# Fitting a nanobody to a CesT family chaperone

How can a binder cover exposed hydrophobic side chains while satisfying the backbone groups and charges around them? This site on a Tir chaperone (CesT) family protein from Lonsdalea poses that problem, with a leucine-bearing helix beside a β-strand edge and polar residues nearby. All structures and binding effects described here are computed rather than measured.

Target sequence: MTESRLIDVENGAAFIAAMNRQQPTRWLAQSGIELRFQFGELDGWALELSIEPGRQYPGLLRQILSRRYDRDAETEGAHIFLRETNVLTIGWLLRQPAVEYPQVVRELFQLAGVECEALERTD

Starting nanobody: QLQLVESGGGLVQAGGSMRLSCAASGSVYNYGTGWHRQAPGKQRELVAAILGGMTFYDDSVKGRFTISRDNTKNTVYLQMNSLKVEDTAVYYCARDGLGRGRYRLYWGQGTQVTVSS

Computed backbone of the complex, before any changes:
Amino acid sequence: MTESRLIDVENGAAFIAAMNRQQPTRWLAQSGIELRFQFGELDGWALELSIEPGRQYPGLLRQILSRRYDRDAETEGAHIFLRETNVLTIGWLLRQPAVEYPQVVRELFQLAGVECEALERTD
Amino acid sequence: QLQLVESGGGLVQAGGSMRLSCAASGSVYNYGTGWHRQAPGKQRELVAAILGGMTFYDDSVKGRFTISRDNTKNTVYLQMNSLKVEDTAVYYCARDGLGRGRYRLYWGQGTQVTVSS
């Protein structure tokens, strides 16, 4: 992960465009909220939303677990873990081409309880 | 590769207490660990979870159940107090993890908790 070059993007539309190009990318969406799209191991692309300790509050775990996208699908859906020193990460391995990238990104923001900016240009 | 072993279940009278244990073959701090339960004829439901310093409780058990962790023993506990007949279920320990290039939820075999009136 740390050895892969990530292209920094400035907004959600640029992040989606990078995902469509299969380009490893990083988007600092808000202070303390970061998204990454990377090819991990040979099994596929990982999409991760990270929440820094300063944005973590009592009840955050309850909120995330209560809003989990698909709790019954062990091969799909988001997983929750800590990276580095207490960076709460919600990770999703994207193996199914039927799911649109904007939908998946919106679901991660919803799962984290964080407002998501527009991901598509309408004009 | 990851193994989860539950213990501590059994028969208890309503109002009683019981402690469940979930021993993991690896670290439990960095990955979410949860207790789920499945009563006869019902869907499996998440009861409590712990990740780092954060906890979650379903409303039906809040104030009666306490989840905790011993990182030196790689074990997660569920202390169940003021037990009700409605708490009768098979309790499963589950943990998030990454295996073979996939995010996976690992499950133990389950332990029966029976609360008699």
């Amino acid at each position: 992960m740390t050895e892969s070059r990530l292209i920094d993007v400035e907004n959600g539309a640029a992040f989606i465009a990078a995902m469509n190009r299969q380009q490893p990318t990083r988007w600092l969406a808000q202070s303390g909220i970061e998204l990454r799209f990377q090819f991990g191991e040979l099994d596929g692309w990982a999409l991760e939303l990270s929440i820094e300790p300063g944005r973590q509050y009592p009840g955050l775990l309850r909120q995330i677990l209560s809003r989990r996208y698909d709790r019954d699908a062990e091969t799909e859906g988001a997983h929750i873990f800590l990276r580095e020193t207490n960076v709460l990460t919600i990770g999703w391995l994207l193996r199914q081409p039927a799911v649109e990238y904007p939908q998946v990104v919106r679901e991660l923001f919803q799962l984290a309880g964080v407002e998501c900016e527009a991901l598509e240009r309408t004009d | 590769q990851l193994q989860l072993v539950e213990s501590g279940g059994g028969l208890v009278q309503a109002g009683g207490s019981m402690r469940l244990s979930c021993a993991a073959s690896g670290s439990v701090y960095n990955y979410g660990t949860g207790w789920h339960r499945q009563a006869p004829g019902k869907q499996r439901e998440l009861v409590a979870a712990i990740l780092g310093g954060m906890t979650f409780y379903d409303d039906s058990v809040k104030g009666r159940f306490t989840i905790s962790r011993d990182n030196t023993k790689n074990t997660v506990y569920l202390q169940m107090n003021s037990l009700k007949v409605e708490d009768t279920a098979v309790y499963y320990c589950a943990r998030d993890g990454l295996g073979r290039g996939r995010y996976r939820l690992y499950w133990g075999q389950g332990t029966q908790v029976t609360v008699s009136s």

Numbering runs sequentially along each chain and follows no antibody scheme. At the start, binder Leu51 in CDR2 sits among target Leu61, Ile80, Phe81, Leu82 and Leu88. CDR1 runs alongside the target's strand, and CDR3 reaches target His79.

Each trial mutates the template, the best binder so far. Mutations are carried forward only when the variant is predicted to do better.

## Asn30Leu and Gly52Leu

Problem: Is the variant with Asn30Leu and Gly52Leu predicted to bind more strongly?

Solution: No, it is predicted to bind more weakly. In the template, binder Asn30 in CDR1 pairs its backbone with that of target Leu82, which binder Gly52 in CDR2 grazes. The variant cannot be placed reliably, and this trial alone cannot separate the mutations.

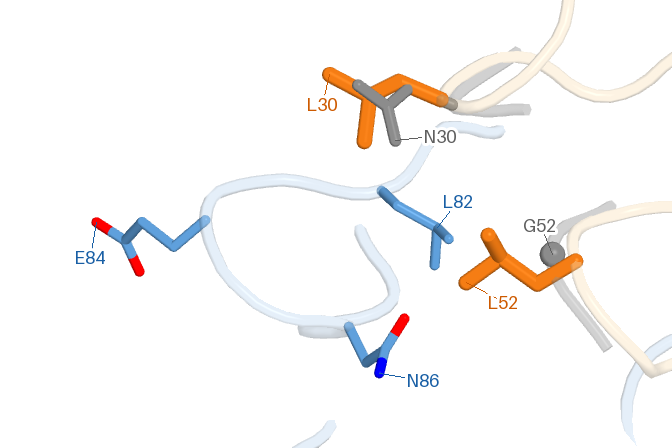
Asn30Leu and Gly52Leu are overlaid on the template's pose near target Leu82, Glu84 and Asn86, with old side chains gray, new ones orange and target residues blue. Here and below, any dashes link polar atoms that lie close in one sampled model; the text goes by what most predictions agree on, which may be fewer bonds.

## Leu51Trp and Arg102Gln

Problem: How would Leu51Trp and Arg102Gln change engagement with the target?

Solution: They weaken predicted engagement and leave the binding geometry uncertain. Tryptophan may be too bulky for the hydrophobic patch around binder Leu51. Glutamine removes a CDR3 positive charge near target Arg95, but any relief is not enough.

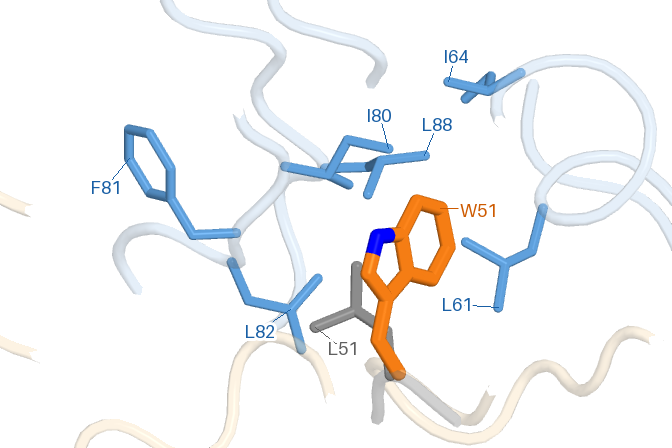
Leu51Trp is overlaid on the template's pose among target Leu61, Ile80, Phe81, Leu82 and Leu88.

## Asn30Val

Problem: How does Asn30Val fare compared with the template?

Solution: It fares worse in the prediction, with no dependable placement. Binder Asn30 bonds to target Leu82 through its backbone, which valine could also do. The side chain may therefore matter indirectly, by favoring a loop shape that presents this backbone.

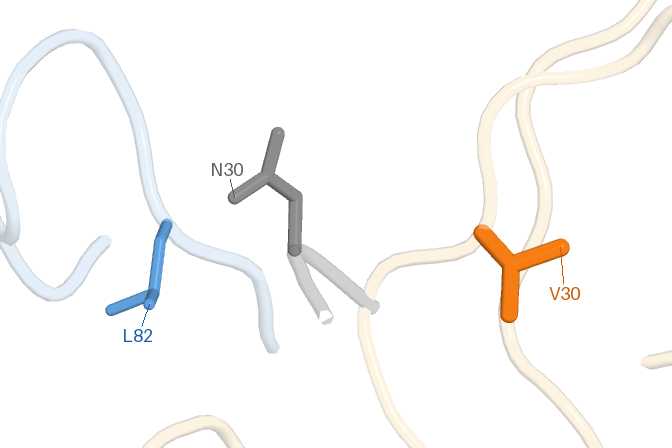
Asn30Val is overlaid on the template's pose beside target Leu82.

## Ala49Ile and Asp96Ser

Problem: Are Ala49Ile and Asp96Ser predicted to strengthen binding?

Solution: No, predicted binding is comparable. In CDR2, binder Ala49 skims target Leu61 and Leu65, whereas isoleucine rests against Leu65. In CDR3, serine gives up the aspartate's hydrogen bond and packing with target His79 and only brushes target Ile80. Gain and loss may cancel, and neither mutation is kept.

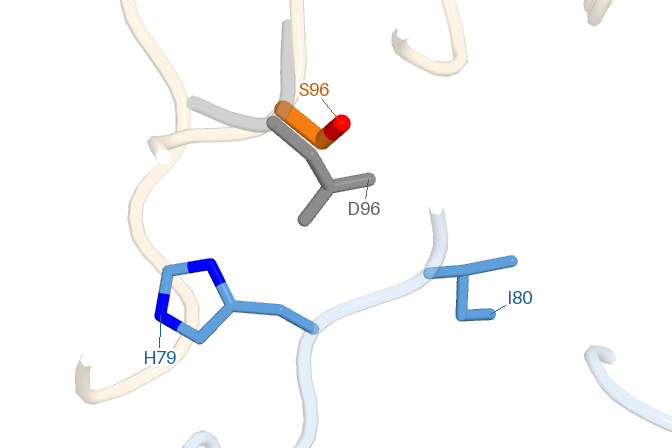
Asp96Ser is shown with target His79 and Ile80.

## Gly52Leu

Problem: How would Gly52Leu alone change engagement?

Solution: It weakens modelled engagement, and no clear binding mode remains. Binder Gly52 makes only glancing contact with target Leu82, so its value probably lies in the room it leaves or the backbone turn it permits.

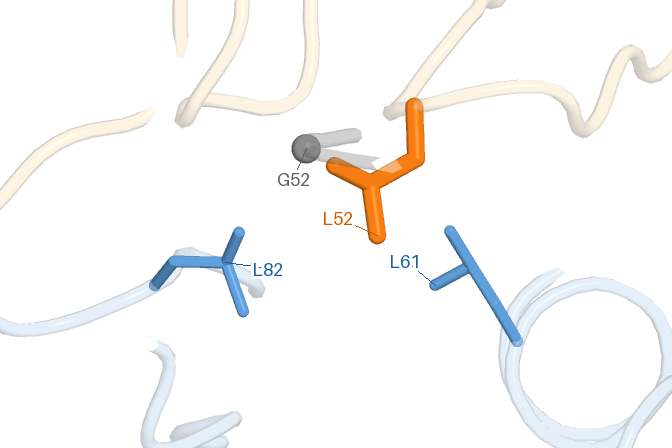
Gly52Leu is shown with target Leu61 and Leu82.

## Leu51Lys, Asp58Asn and Tyr103Trp

Problem: How does the variant with Leu51Lys, Asp58Asn and Tyr103Trp fare?

Solution: It is predicted to fare worse, and its contacts are unresolved. Lysine would bring a charge into the hydrophobic patch. Tryptophan removes the hydroxyl of binder Tyr103, a CDR3 residue that hydrogen-bonds to target Glu48 and lies against target His79, Phe81 and Trp92. Binder Asp58 has no stable target partner, so the other mutations are likelier causes.

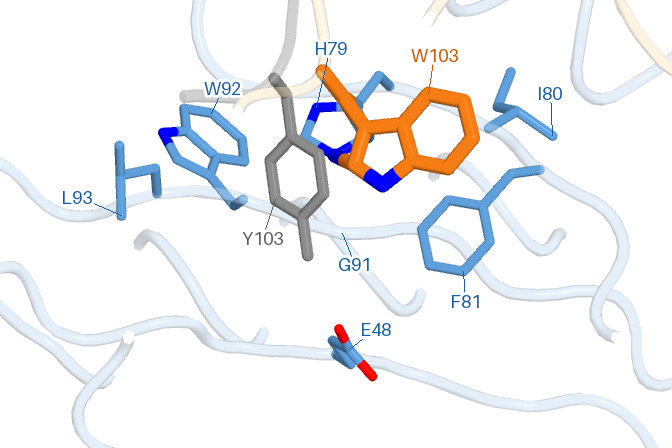
Tyr103Trp is shown with target Glu48, His79, Phe81, Trp92 and Leu93.

## Arg102Ser

Problem: Is the Arg102Ser variant predicted to bind more strongly?

Solution: No, it appears comparable in the model. Binder Arg102 lies near the like charge of target Arg95, while serine merely brushes target Leu42. That repulsion seems to cost little, and the template keeps its arginine.

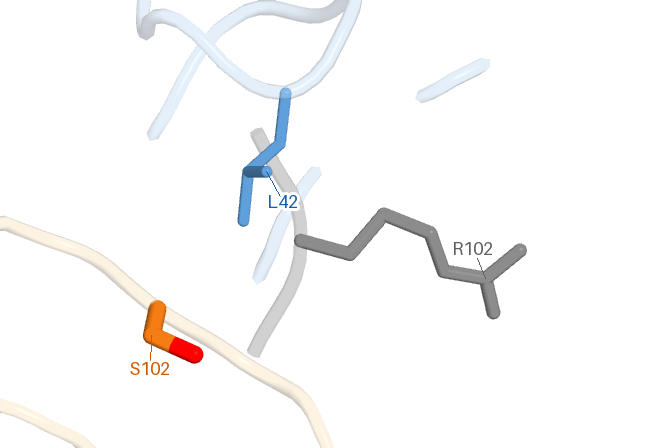
Arg102Ser is shown near target Leu42, with the template overlaid on the new pose.

## Tyr29Ile and Asp58Tyr

Problem: What would Tyr29Ile and Asp58Tyr do to engagement?

Solution: They are expected to weaken it, and the variant's position is uncertain. Binder Tyr29 in CDR1 leans on target Leu82 and hydrogen-bonds to target Asn86. Isoleucine lacks its ring and hydroxyl, a plausible cost, although added bulk at binder position 58 may also matter.

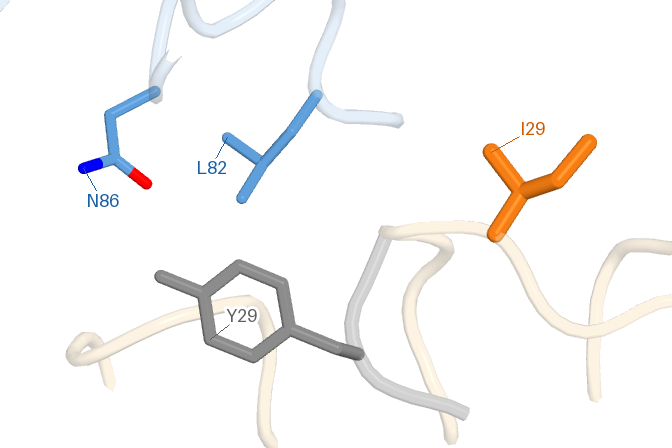
Tyr29Ile is overlaid on the template's pose beside target Leu82 and Asn86.

## Leu51Thr

Problem: How does Leu51Thr compare with the template?

Solution: It fares worse in the model and finds no convincing fit. Threonine is shorter and more polar than leucine, and probably cannot bridge target Leu61 on the helix and Ile80 to Leu82 on the strand. This lone mutation shows that binder position 51 is sensitive in itself.

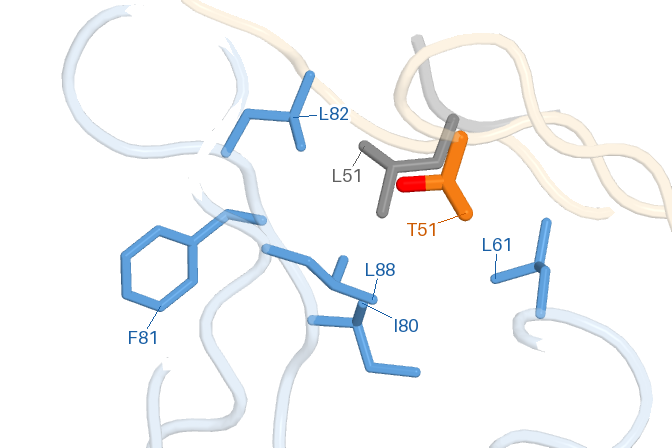
Leu51Thr is overlaid on the template's pose among target Leu61, Ile80, Phe81, Leu82 and Leu88.

## Leu51Tyr, Tyr103Ser and Leu105Asn

Problem: Are Leu51Tyr, Tyr103Ser and Leu105Asn predicted to tighten binding?

Solution: No, predicted binding is weaker, with no trustworthy pose. Tyrosine may crowd the hydrophobic patch, while serine removes the binder ring that covers target His79 and Phe81. Binder Leu105 in CDR3 hardly reaches target His79. Each mutation's share is unknown.

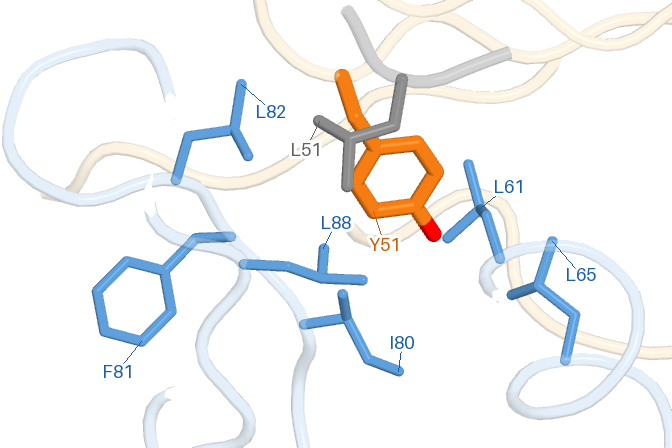
Leu51Tyr is shown with target Leu61, Leu65, Ile80, Phe81, Leu82 and Leu88.

## Gly101Ala

Problem: How would Gly101Ala change engagement?

Solution: It leaves predicted engagement about unchanged and is not kept. The backbone hydrogen bond from binder Gly101 in CDR3 to target Glu41 disappears, the pose shifts, and binder Tyr103 leaves target Phe81. This part of the loop apparently tolerates some rearrangement.

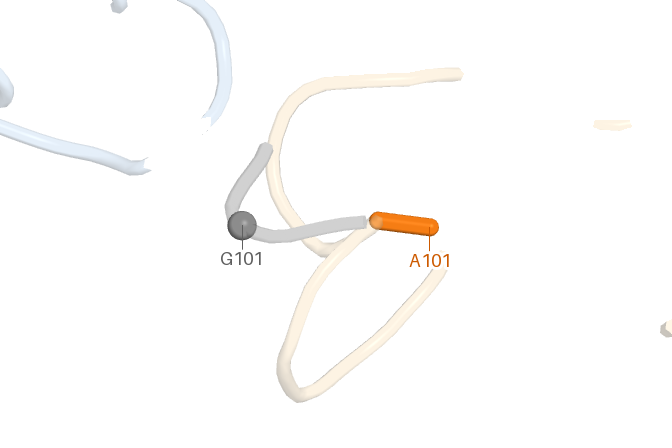
Gly101Ala is shown with the template overlaid on the new pose and no target residue close enough to draw.

## Ile50Tyr, Asp96Asn and Arg102Glu

Problem: How does the variant with Ile50Tyr, Asp96Asn and Arg102Glu fare?

Solution: It is computed to fare worse, and its placement is unclear. Binder Ile50 in CDR2 only grazes target Leu61, but a tyrosine could disturb neighboring binder Leu51. The other mutations remove a charge beside target His79 and reverse one near target Arg95. The contacts do not single out a cause.

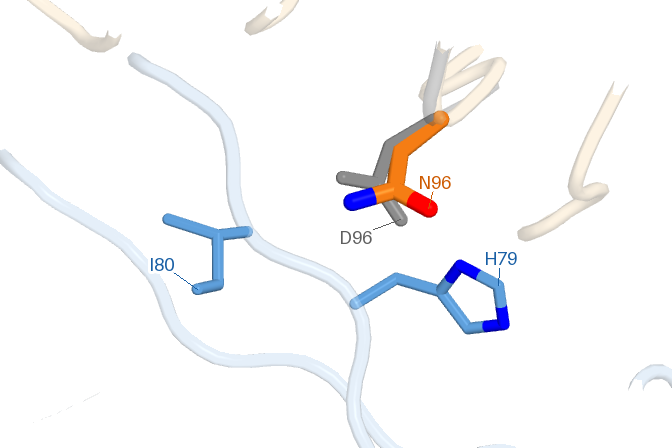
Asp96Asn is overlaid on the template's pose beside target His79 and Ile80.

## Gly52Ala, Asp96Glu and Gly101Lys

Problem: Is stronger binding predicted with Gly52Ala, Asp96Glu and Gly101Lys?

Solution: No, binding is predicted to weaken, and no reliable arrangement emerges. Glutamate lengthens the acid beside target His79, and lysine replaces the glycine bonded to target Glu41. Given the Gly52Leu result, even alanine may be unwelcome at binder position 52, though it is not isolated here.

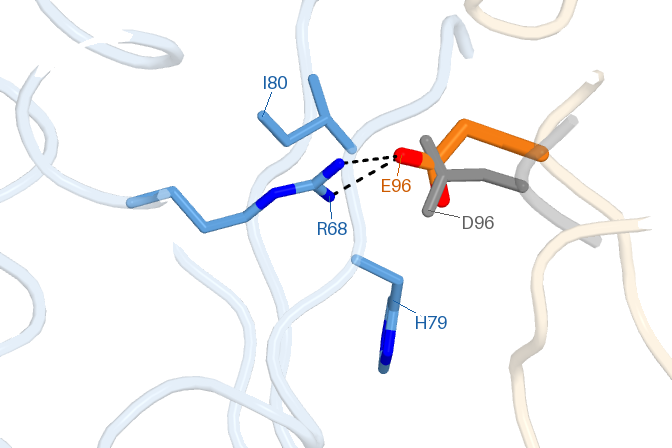
Asp96Glu is shown with target Arg68, His79 and Ile80.

## Gly32Asp and Leu51Ile

Problem: How would Gly32Asp and Leu51Ile alter engagement?

Solution: They weaken computed engagement, leaving the new contacts undefined. Binder Gly32 in CDR1 lies just within reach of target Ile80, so aspartate would put a charge beside a hydrophobic surface. Isoleucine keeps binder position 51 nonpolar but moves its branch point. Either could be responsible.

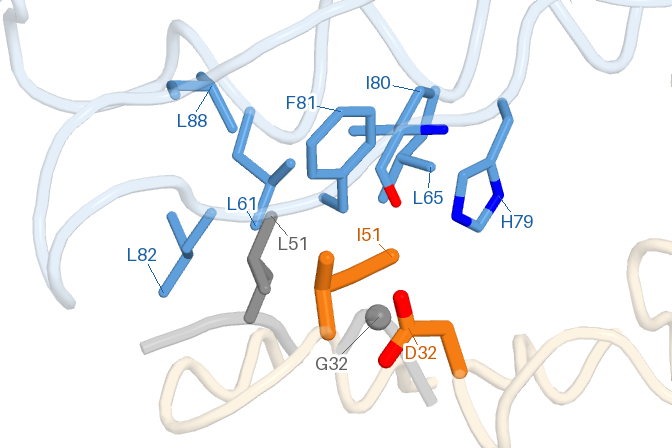
Leu51Ile and Gly32Asp are shown with target Leu61, Leu65, His79, Ile80 and Leu82.

## Gly32Leu

Problem: How does Gly32Leu fare compared with the template?

Solution: It fares far better in the prediction and becomes the template. Where glycine scarcely met target Ile80, binder Leu32 forms a backbone-to-backbone hydrogen bond with it and presses against target Leu61. Leucine plausibly fills vacant hydrophobic space while holding CDR1 against the strand edge.

Elsewhere, binder Leu98 gains contact with target His79. Binder Tyr29 loses its hydrogen bond to target Asn86, and binder Leu51 its packing with target Ile80 and Leu88, but the gains appear to outweigh these losses.

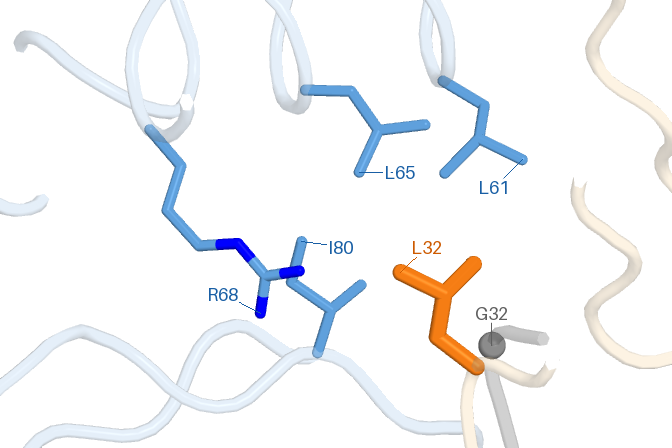
Gly32Leu is shown with target Leu61, Leu65, Arg68 and Ile80.

## Leu98Tyr and Arg100Gly

Problem: Is the variant with Leu98Tyr and Arg100Gly predicted to bind more strongly?

Solution: No, predicted binding is similar, so the template stands. In CDR3, binder position 98 trades packing with target His79 and Leu93 for a hydrogen bond to the backbone of target Met1. Binder position 100 stays at the fringe, near target Leu42. Binder Asp96 and Tyr103 gain hydrogen bonds to target His79 and Glu48, respectively, so added polar contacts need not bring a net gain.

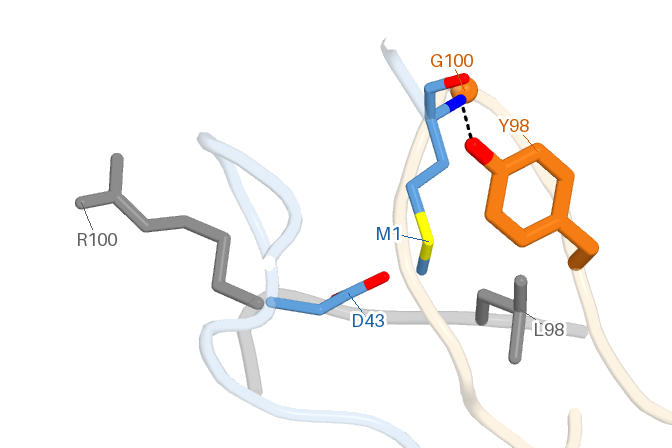
Leu98Tyr and Arg100Gly are shown near target Met1 and Asp43, with the template overlaid on the new pose.

## Tyr57Glu and Tyr103His

Problem: How would Tyr57Glu and Tyr103His change engagement?

Solution: They leave modelled engagement much the same and are dropped. Binder position 57 in CDR2 bonds to target Arg62 through its backbone, and glutamate preserves that bond. Histidine loses binder Tyr103's contacts with target Ala78 and His79, while binder Leu51 regains target Ile80. The CDR3 tyrosine seems dispensable in this template.

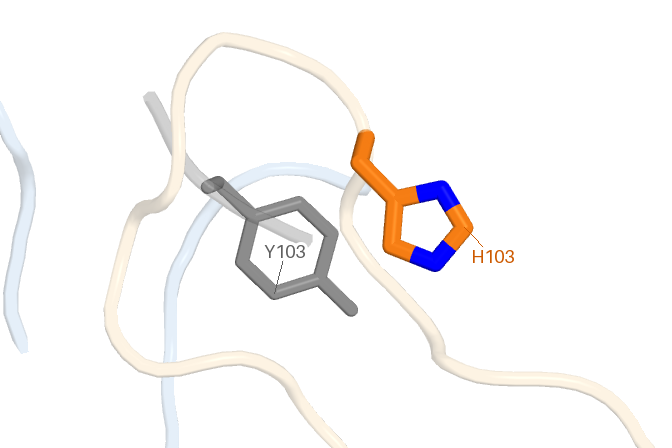
Tyr103His is shown with the template overlaid on the new pose and no target residue near enough to draw.

## Met54Leu and Asp96Leu

Problem: How does the variant with Met54Leu and Asp96Leu fare?

Solution: It is predicted to fare better, and both mutations enter the template. Before the change, binder Asp96 forms a salt bridge with target Arg68 and a hydrogen bond to the backbone of target Ile80. Leucine instead nestles against target His79 and Ile80. In CDR2, binder position 54 switches from target Leu88 to Leu61.

The pose shifts, restoring binder Tyr29's bond to target Asn86 and binder Leu51's contacts with target Ile80 and Leu88, while binder Leu98 leaves target His79. Nonpolar packing may suit this surface better, but neither mutation can take sole credit.

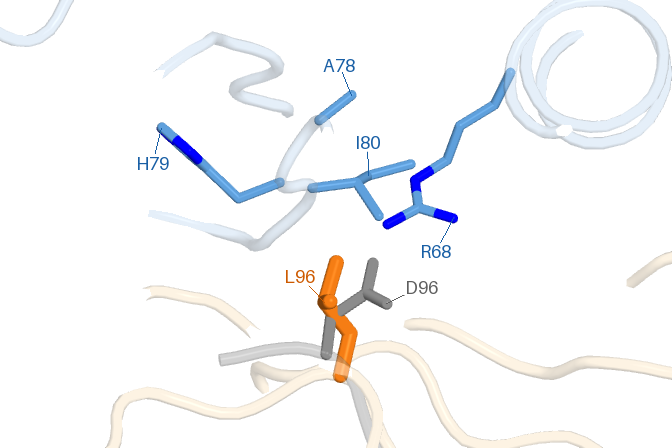
Asp96Leu is shown with target Arg68, Ala78, His79 and Ile80.

## Val28Ile, Leu51Ile and Leu105Ile

Problem: Are Val28Ile, Leu51Ile and Leu105Ile predicted to strengthen binding?

Solution: Yes, predicted binding is stronger, and all are kept. Binder Ile51 retains leucine's contacts with target Ile80, Phe81, Leu82 and Leu88 and adds Leu61. Binder Leu32 loses its packing with target Ile80, and binder Leu96 with target His79.

Binder positions 28 and 105 make no lasting target contact before or after, so Leu51Ile is the likeliest contributor, though unproven. Its earlier loss alongside Gly32Asp may reflect the aspartate or the different template.

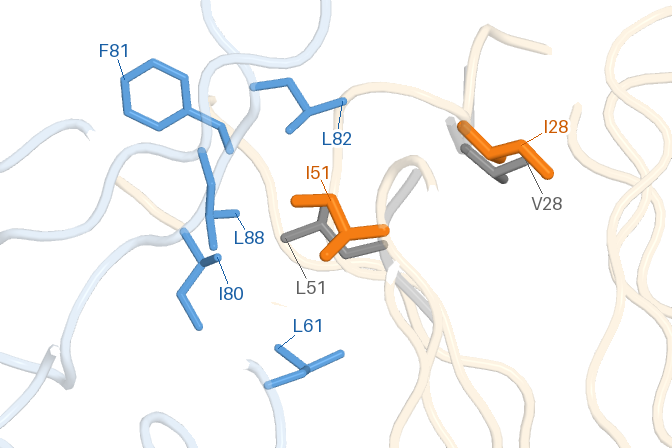
Leu51Ile and Val28Ile are shown with target Leu61, Ile80, Phe81, Leu82 and Leu88.

## What this target wants from a binder

The best design carries Val28Ile, Gly32Leu, Leu51Ile, Met54Leu, Asp96Leu and Leu105Ile. It is predicted to bind far better than the start, with a confidently modelled interface.

Final sequence: QLQLVESGGGLVQAGGSMRLSCAASGSIYNYLTGWHRQAPGKQRELVAAIIGGLTFYDDSVKGRFTISRDNTKNTVYLQMNSLKVEDTAVYYCARLGLGRGRYRIYWGQGTQVTVSS

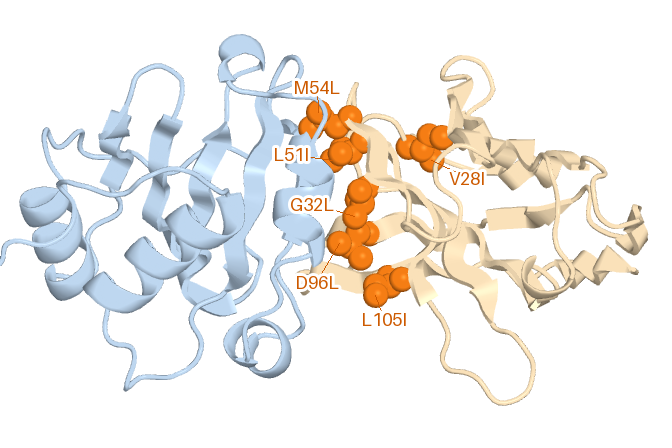
The final complex shows the target in pale blue and the binder in pale orange, with side chains that differ from the start as orange spheres.

The predictions favor medium-sized aliphatic side chains over the target's helix and strand. Binder Leu32 has the clearest support, and position 51 suits isoleucine or leucine. Leucines at binder positions 54 and 96 are favored as a pair.

Around this center, binder Asn30 pairs with the backbone of target Leu82. Aromatic binder residues Tyr29, Tyr31 and Phe56 cover target Leu82, Phe81 and the helix, respectively. Binder Asp59 and the backbone of binder Tyr57 hold target Arg62. The roles of binder Tyr31, Phe56 and Asp59 rest on modelled contacts alone.

The predictions disfavor valine at binder position 30, threonine at 51 and leucine at 52. Combined mutations also suggest avoiding aromatic or charged side chains at binder position 51 and an acid at 32. Variants that only adjust binder positions 98 to 102 bring no predicted gain, so the favored approach is to fill the hydrophobic center closely while preserving the loop shapes around it.